Reshaping a nanobody against an Hpt domain

The target is an Hpt domain-containing protein from Nitratidesulfovibrio, possibly just one domain of it, and the binder is a 112-residue nanobody. All structures here are models, and each gain, loss or lack of change in binding is computed rather than measured.

Target sequence: GTAPPRPVSPVPPAASGGQRTEPHGHMGDDIDPFIPGLLETLDAALDDARRGRADGSTFAVQEAAARIAGKAESFGLRVLERIARCVERAATADDMEAVRDLLPELEAAVERNRIALAPRVGQATRRG

Starting nanobody: EVQLVESGGGLVQAGGSLRLSCVASGISLDGKPLAWYRQPPGNERDWVATILKRWKDYADSVKGRFTVSRDNAKNTLYLQMNSLEPEDTATYYCWDILNDIWGQGTLVTVSS

Co-folded model of the target and the binder:
Amino acid sequence: GTAPPRPVSPVPPAASGGQRTEPHGHMGDDIDPFIPGLLETLDAALDDARRGRADGSTFAVQEAAARIAGKAESFGLRVLERIARCVERAATADDMEAVRDLLPELEAAVERNRIALAPRVGQATRRG
Amino acid sequence: EVQLVESGGGLVQAGGSLRLSCVASGISLDGKPLAWYRQPPGNERDWVATILKRWKDYADSVKGRFTVSRDNAKNTLYLQMNSLEPEDTATYYCWDILNDIWGQGTLVTVSS
């Protein structure tokens, strides 16, 4: 028969369903010490994006979204990365109406990752 | 149960056109952020297009040739692919971004 391929794809094939927003199982424990800094960066960037929206500054939104997208990419957070890239590109196009429509989606994506990663923060800081 | 099912793939000559469909069941696609991705043979899955409300965006490699659209009455996401090139050969997937649900894919083969 066909030899089964055993290397696990970083992006699951369609048969395994969608990618998770929970990076801890896919990223292993090697990234746990970096999770608090990741969460701080995401929170700060999200605050900057909110301020940019309030100020009407698509440039500020673009910069903040790019930071979120870059961190999400580095940590393999596929859903967060895609949403952040959408906000970044809408801001680059100077489309504040699109930014206002998309920013709640980015907020939701950041929150989902915070919830998923929160248990690993305690584990990383409790090494005996 | 929420499902996304892609269809419309097949064999097409370079320069040709093809329209992919992604039909949803168990959920409404209206107003949802949705994407198309593709996986060329032996390669990683690459982003193709996103539609979020009225915002549409495309990878540079397909901009001007591909158009993403949504028909809410049919609960269907479309990808119109024109001026196809052999490099467009891939399995194409639709993705419900927020629910993180993928379809099973439809194969597009572009022959020269």

Numbering runs sequentially along each chain, not by an antibody scheme. The nanobody lies across a helical face of the target. In CDR2, Trp55 rests against target Ala90, Ala98 and Leu102, with salt bridges nearby. In CDR3, Trp95 and Ile97 together cover target Val79 and Ile83. Framework residues Tyr37 and Trp47 meet target Arg82.

The first variant is D57Q, in CDR2, where Asp57 lies against target Arg89 and forms a salt bridge with it. Predicted affinity decreases. The model cannot place this variant reliably, so its contacts are unknown, but neutral glutamine probably makes a weaker partner for arginine than a carboxylate does.

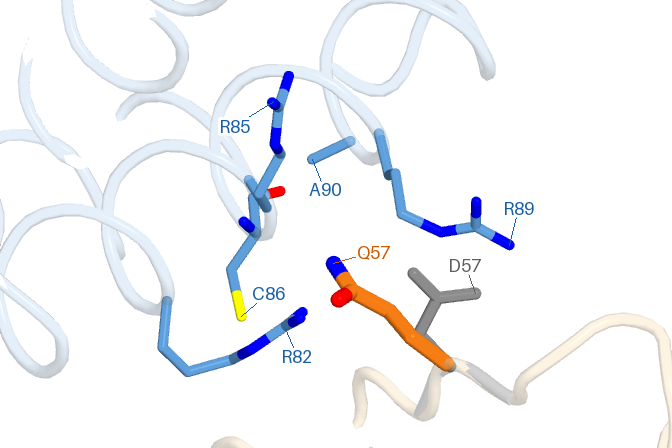
D57Q near target Arg89, with the old side chain in gray, the new one in orange and target residues in blue. Each close-up shows one of several predicted models, with close polar atoms joined by dashes; the text goes by what most predictions agree on, which may be fewer bonds.

L52F changes a CDR2 leucine that touches target Leu102. The swap is predicted to improve binding greatly, and the variant becomes the current lead. Phe52 keeps that contact and adds target Asp101 and Glu105, while binder Leu98 gains target Ile83 and Glu105. The broad ring likely covers more of the helix, since even acidic side chains offer nonpolar carbons to lean on.

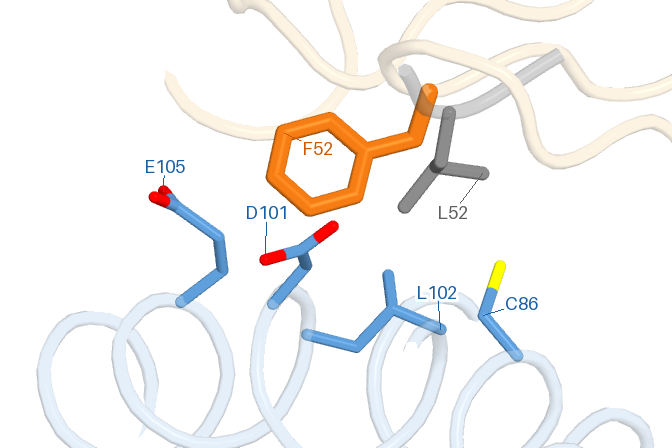
L52F with target Asp101, Leu102 and Glu105.

Next comes N99G+D100N in CDR3. Asn99 only grazes target Gln19 and Arg112, while Asp100 touches target Val79 and pairs with Arg78. This variant is a better predicted binder, and both swaps are carried forward. The pose shifts, leaving Gly99 just brushing Arg112. Asn100 keeps Val79 and trades the salt bridge for a hydrogen bond to the backbone of target Gly18. Glycine may let the loop settle more comfortably, but this comparison cannot separate the two swaps.

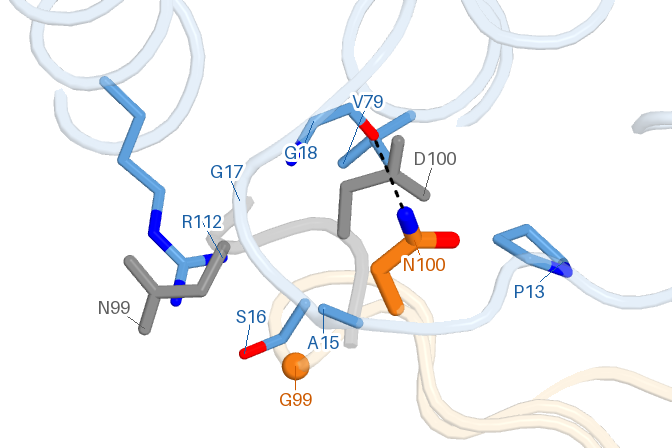
N99G+D100N with target Gly18, Val79 and Arg112.

G99Q puts a long polar side chain where Gly99 skims target Arg112. Predicted affinity falls. Gln99 finds no lasting partner, the pose moves, and binder Leu98 loses its backbone hydrogen bond to Arg112. Perhaps the loop needs a shape that glycine adopts more easily.

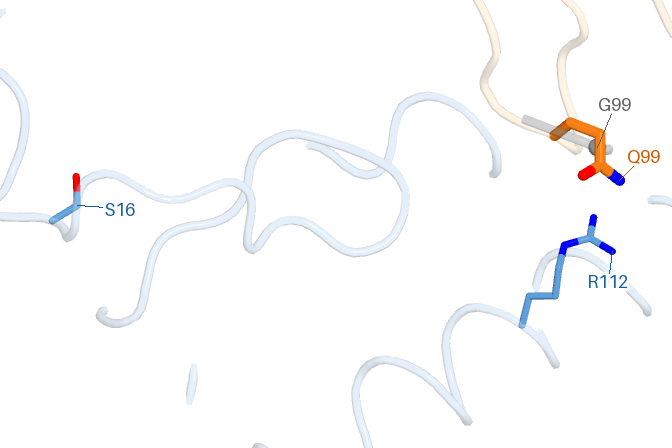
G99Q with target Ser16 and Arg112.

In T50L, the residue replaced is a CDR2 threonine resting on target Cys86. The result is a far poorer predicted binder, with no dependable pose. Leucine might seem a natural neighbor for cysteine, but there may be too little room for it.

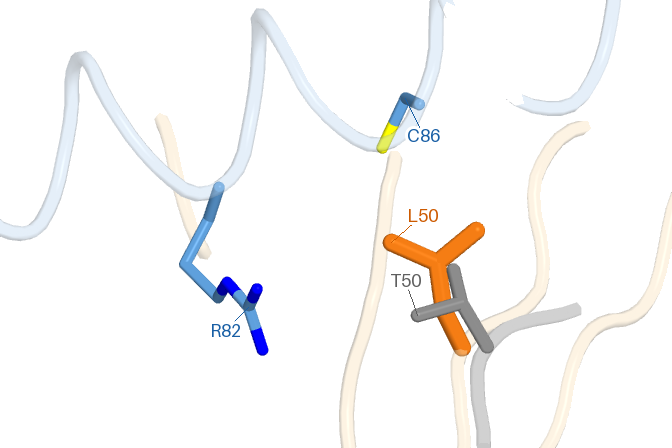
T50L with target Arg82 and Cys86.

K53Y replaces a CDR2 lysine that, in the current lead, lies along target Asp101 and forms a salt bridge with it. This is predicted to impair binding severely. The variant's placement is uncertain, though a plausible cause is the exchange of a flexible, positive partner for a rigid, neutral ring.

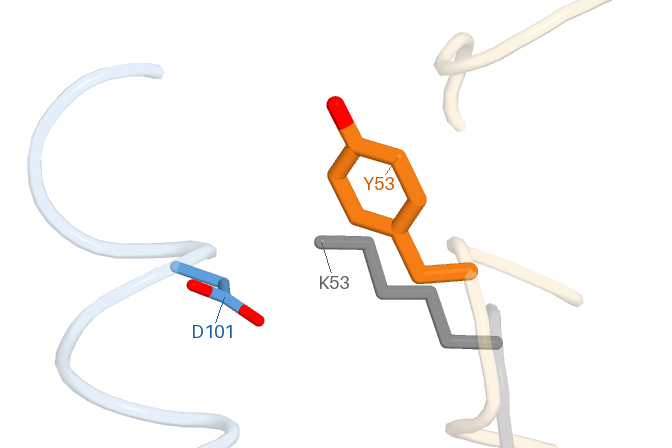
K53Y beside target Asp101.

F52G+G99N removes the ring covering target Asp101, Leu102 and Glu105, and restores asparagine where Gly99 grazes target Arg112. Predicted affinity drops sharply. The nanobody takes a different pose, in which neither new residue holds a steady contact. Losing the ring probably matters, given what it added earlier, but the swap at 99 may share the blame.

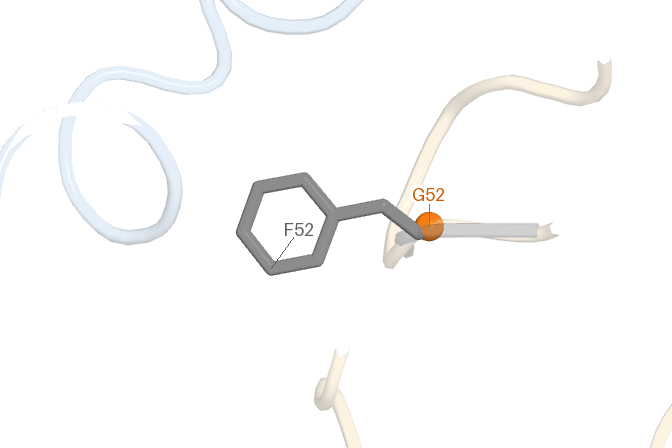
Close-up of the F52G swap.

W55I alters the CDR2 tryptophan that now spans target Cys86, Ala90, Ala98 and Leu102. It makes a much poorer predicted binder. Ile55 reaches only Arg89 and Ala90, and as the pose shifts, binder Trp47, Thr50 and Lys53 lose their packing against target Arg89, Cys86 and Asp101, respectively. Being hydrophobic is apparently not enough: the small alanines likely leave a broad hollow that suits an indole ring.

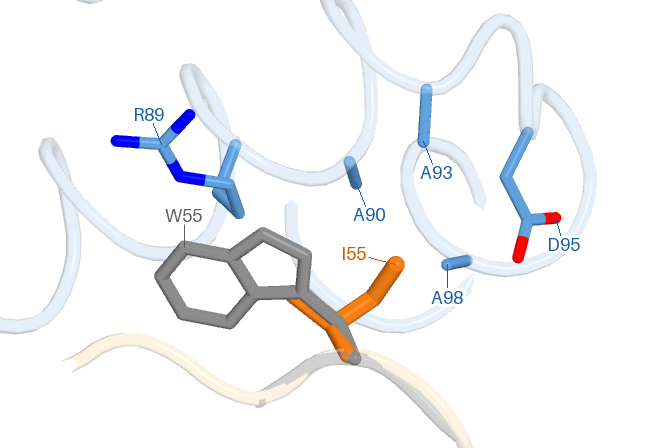
W55I with target Arg89, Ala90 and Ala98.

N100D restores the original aspartate in place of Asn100, which touches target Val79 and hydrogen bonds to the Gly18 backbone. Predicted affinity is essentially unchanged, and the current lead keeps Asn100. In a shifted pose, Asp100 retains Val79 and both touches and hydrogen bonds to target His24. Either residue seems to serve, which suggests that N99G supplied most of the earlier paired gain.

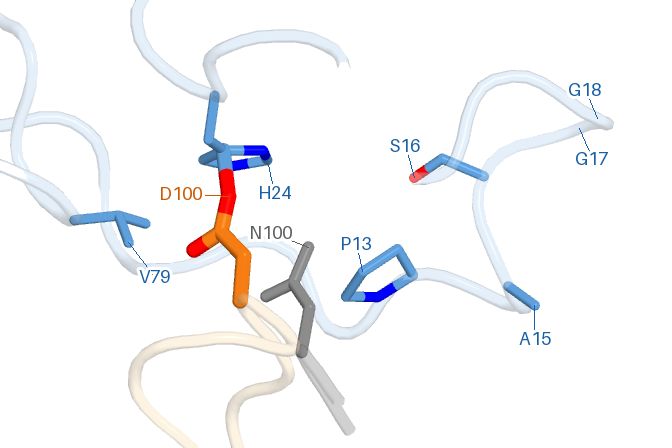
N100D with target Gly18, His24 and Val79.

In CDR1, P33L swaps a proline that contacts target Ile83 and Glu105. Predicted affinity increases, making this the current lead. Leu33 keeps both contacts and extends to target Cys86 and Leu102. With the accompanying shift, binder Leu98 trades target Glu105 for Ala108, and binder Thr50 eases away from Cys86. The longer side chain probably fills the nonpolar space between the two helices more completely.

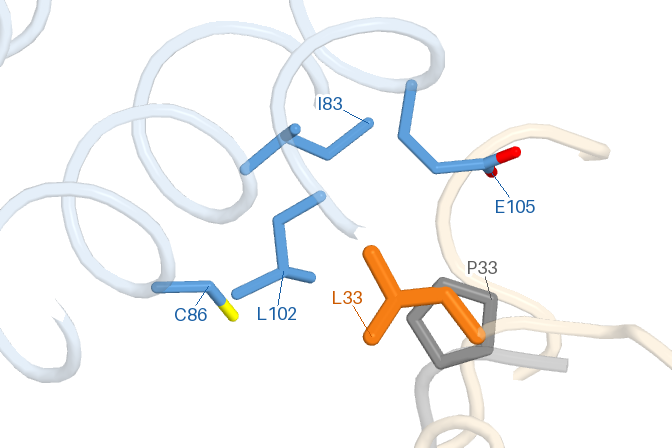
P33L with target Ile83, Cys86, Leu102 and Glu105.

T50R follows, with Thr50 now only lightly touching target Cys86. The swap is predicted to impair binding. Arg50 does reach Cys86, but it brings positive charge close to target Arg89. The pose moves, separating binder Leu33 from target Glu105 and binder Trp95 from target Val79. Repulsion may contribute, although the neutral leucine also fared badly, so crowding is the likelier common cause.

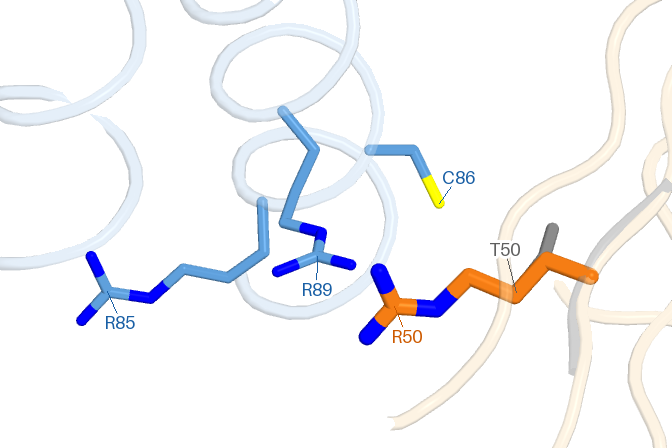
T50R with target Arg85, Cys86 and Arg89.

G99L replaces a glycine that has no steady target contact in the current lead. This variant is a poorer predicted binder. Leu99 hardly reaches target Arg112, while binder Leu33 loses target Cys86 and Glu105. With both polar and nonpolar replacements falling short, glycine's value plausibly lies in its backbone freedom.

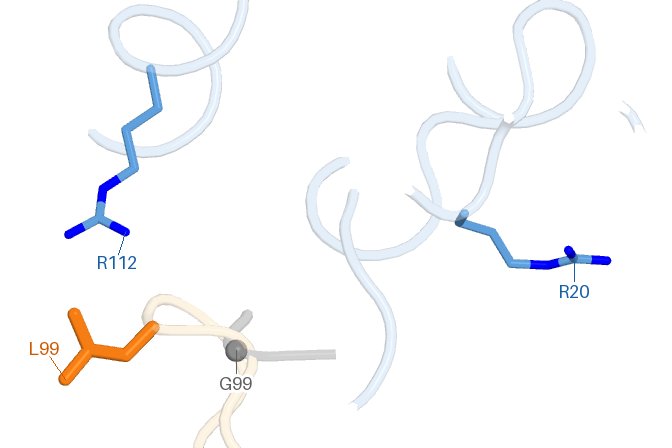
G99L with target Arg20 and Arg112.

L33K+L98Y changes two leucines: Leu33, set among target Ile83, Cys86, Leu102 and Glu105, and CDR3 Leu98, against target Ile83, Ala108, Ala109 and Arg112. Predicted affinity decreases steeply, and no trustworthy pose emerges. Burying lysine's charge could be costly even with Glu105 nearby, and tyrosine could be too bulky, but neither swap is tested alone.

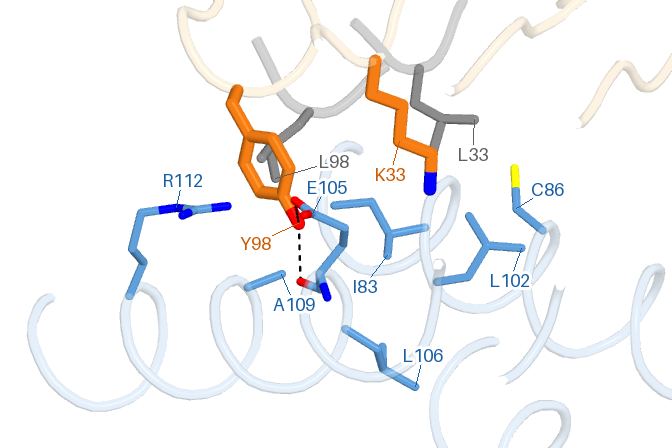
L33K+L98Y with target Ile83, Cys86, Leu102, Glu105, Ala109 and Arg112.

R54S shortens a CDR2 arginine that forms a salt bridge with target Glu97. Predicted binding stays about level, and the swap is not adopted. Ser54 makes no lasting contact, so the bridge seems to add little, perhaps because water competes well for these charges.

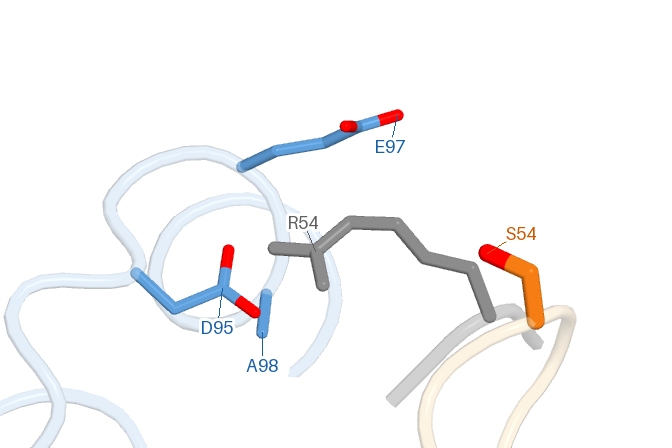
R54S with target Asp95, Glu97 and Ala98.

R54K keeps the positive charge of that same Glu97-bound arginine. Predicted affinity is about the same, and Arg54 stays. Lys54 only brushes target Glu97, and binder Leu33 loses target Cys86 at no evident cost. Position 54 appears tolerant.

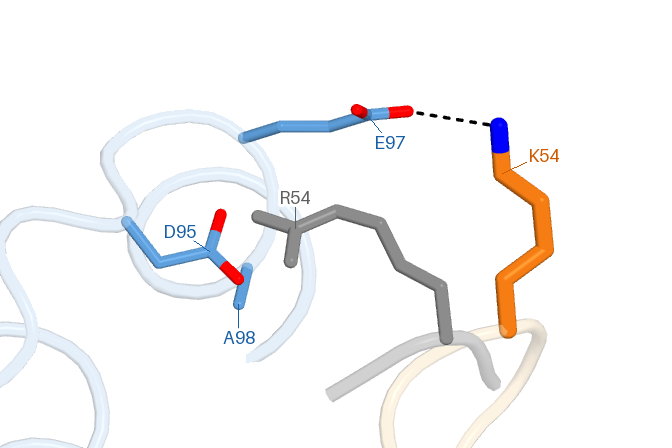
R54K with target Asp95, Glu97 and Ala98.

K53S+G99Y replaces both the lysine paired with target Asp101 and the glycine that lacks a steady partner. Together they are predicted to impair binding. Ser53 holds no contact, Tyr99 lies against target Arg112, and the pose shifts, with binder Leu33 leaving target Cys86. The new contact probably cannot repay a lost salt bridge and a stiffer loop, though their separate costs are unknown.

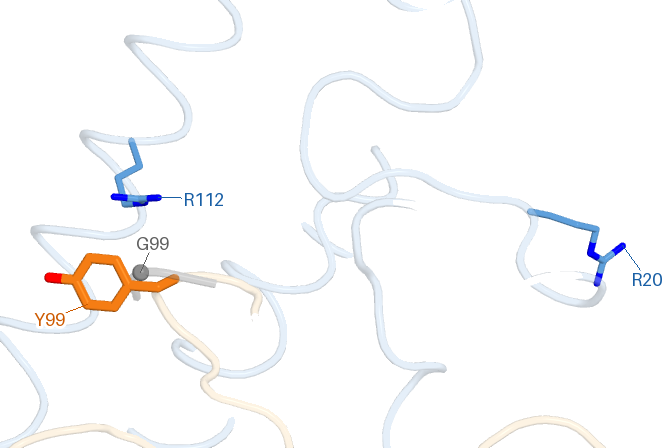
The G99Y swap with target Arg20 and Arg112.

The best design overall carries P33L+L52F+N99G+D100N. It is a far better predicted binder than the starting nanobody, and its interface is modelled with confidence.

Final nanobody: EVQLVESGGGLVQAGGSLRLSCVASGISLDGKLLAWYRQPPGNERDWVATIFKRWKDYADSVKGRFTVSRDNAKNTLYLQMNSLEPEDTATYYCWDILGNIWGQGTLVTVSS

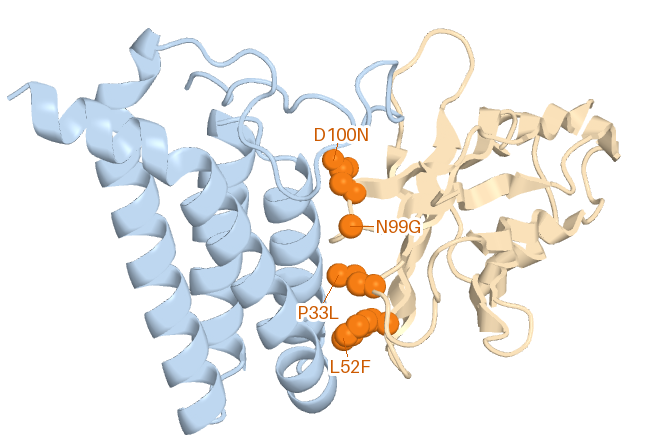
The final complex, with the target in pale blue, the binder in pale orange and side chains that differ from the start as orange spheres.

Against this target, the predictions favor well-fitted nonpolar side chains across the helical face: leucine at binder position 33 over target Ile83, Cys86 and Leu102, phenylalanine at 52 over Leu102 and its acidic neighbors, and tryptophan at 55 over Ala90 and Ala98. Binder Trp95, Ile97 and Leu98 extend this cover from target Val79 to Arg112, and binder Tyr37 and Trp47 meet target Arg82 and Arg89, though none of these is varied alone.

The predictions also favor binder Asp57 opposite target Arg89 and binder Lys53 opposite target Asp101, along with a small residue such as threonine at 50 and glycine at 99. Position 54 accepts arginine, lysine or serine, and 100 accepts asparagine or aspartate. The changes to avoid are shrinking the aromatic residues at 52 and 55, neutralizing 53 or 57, enlarging 50 or 99, and combining a charge at 33 with extra bulk at 98.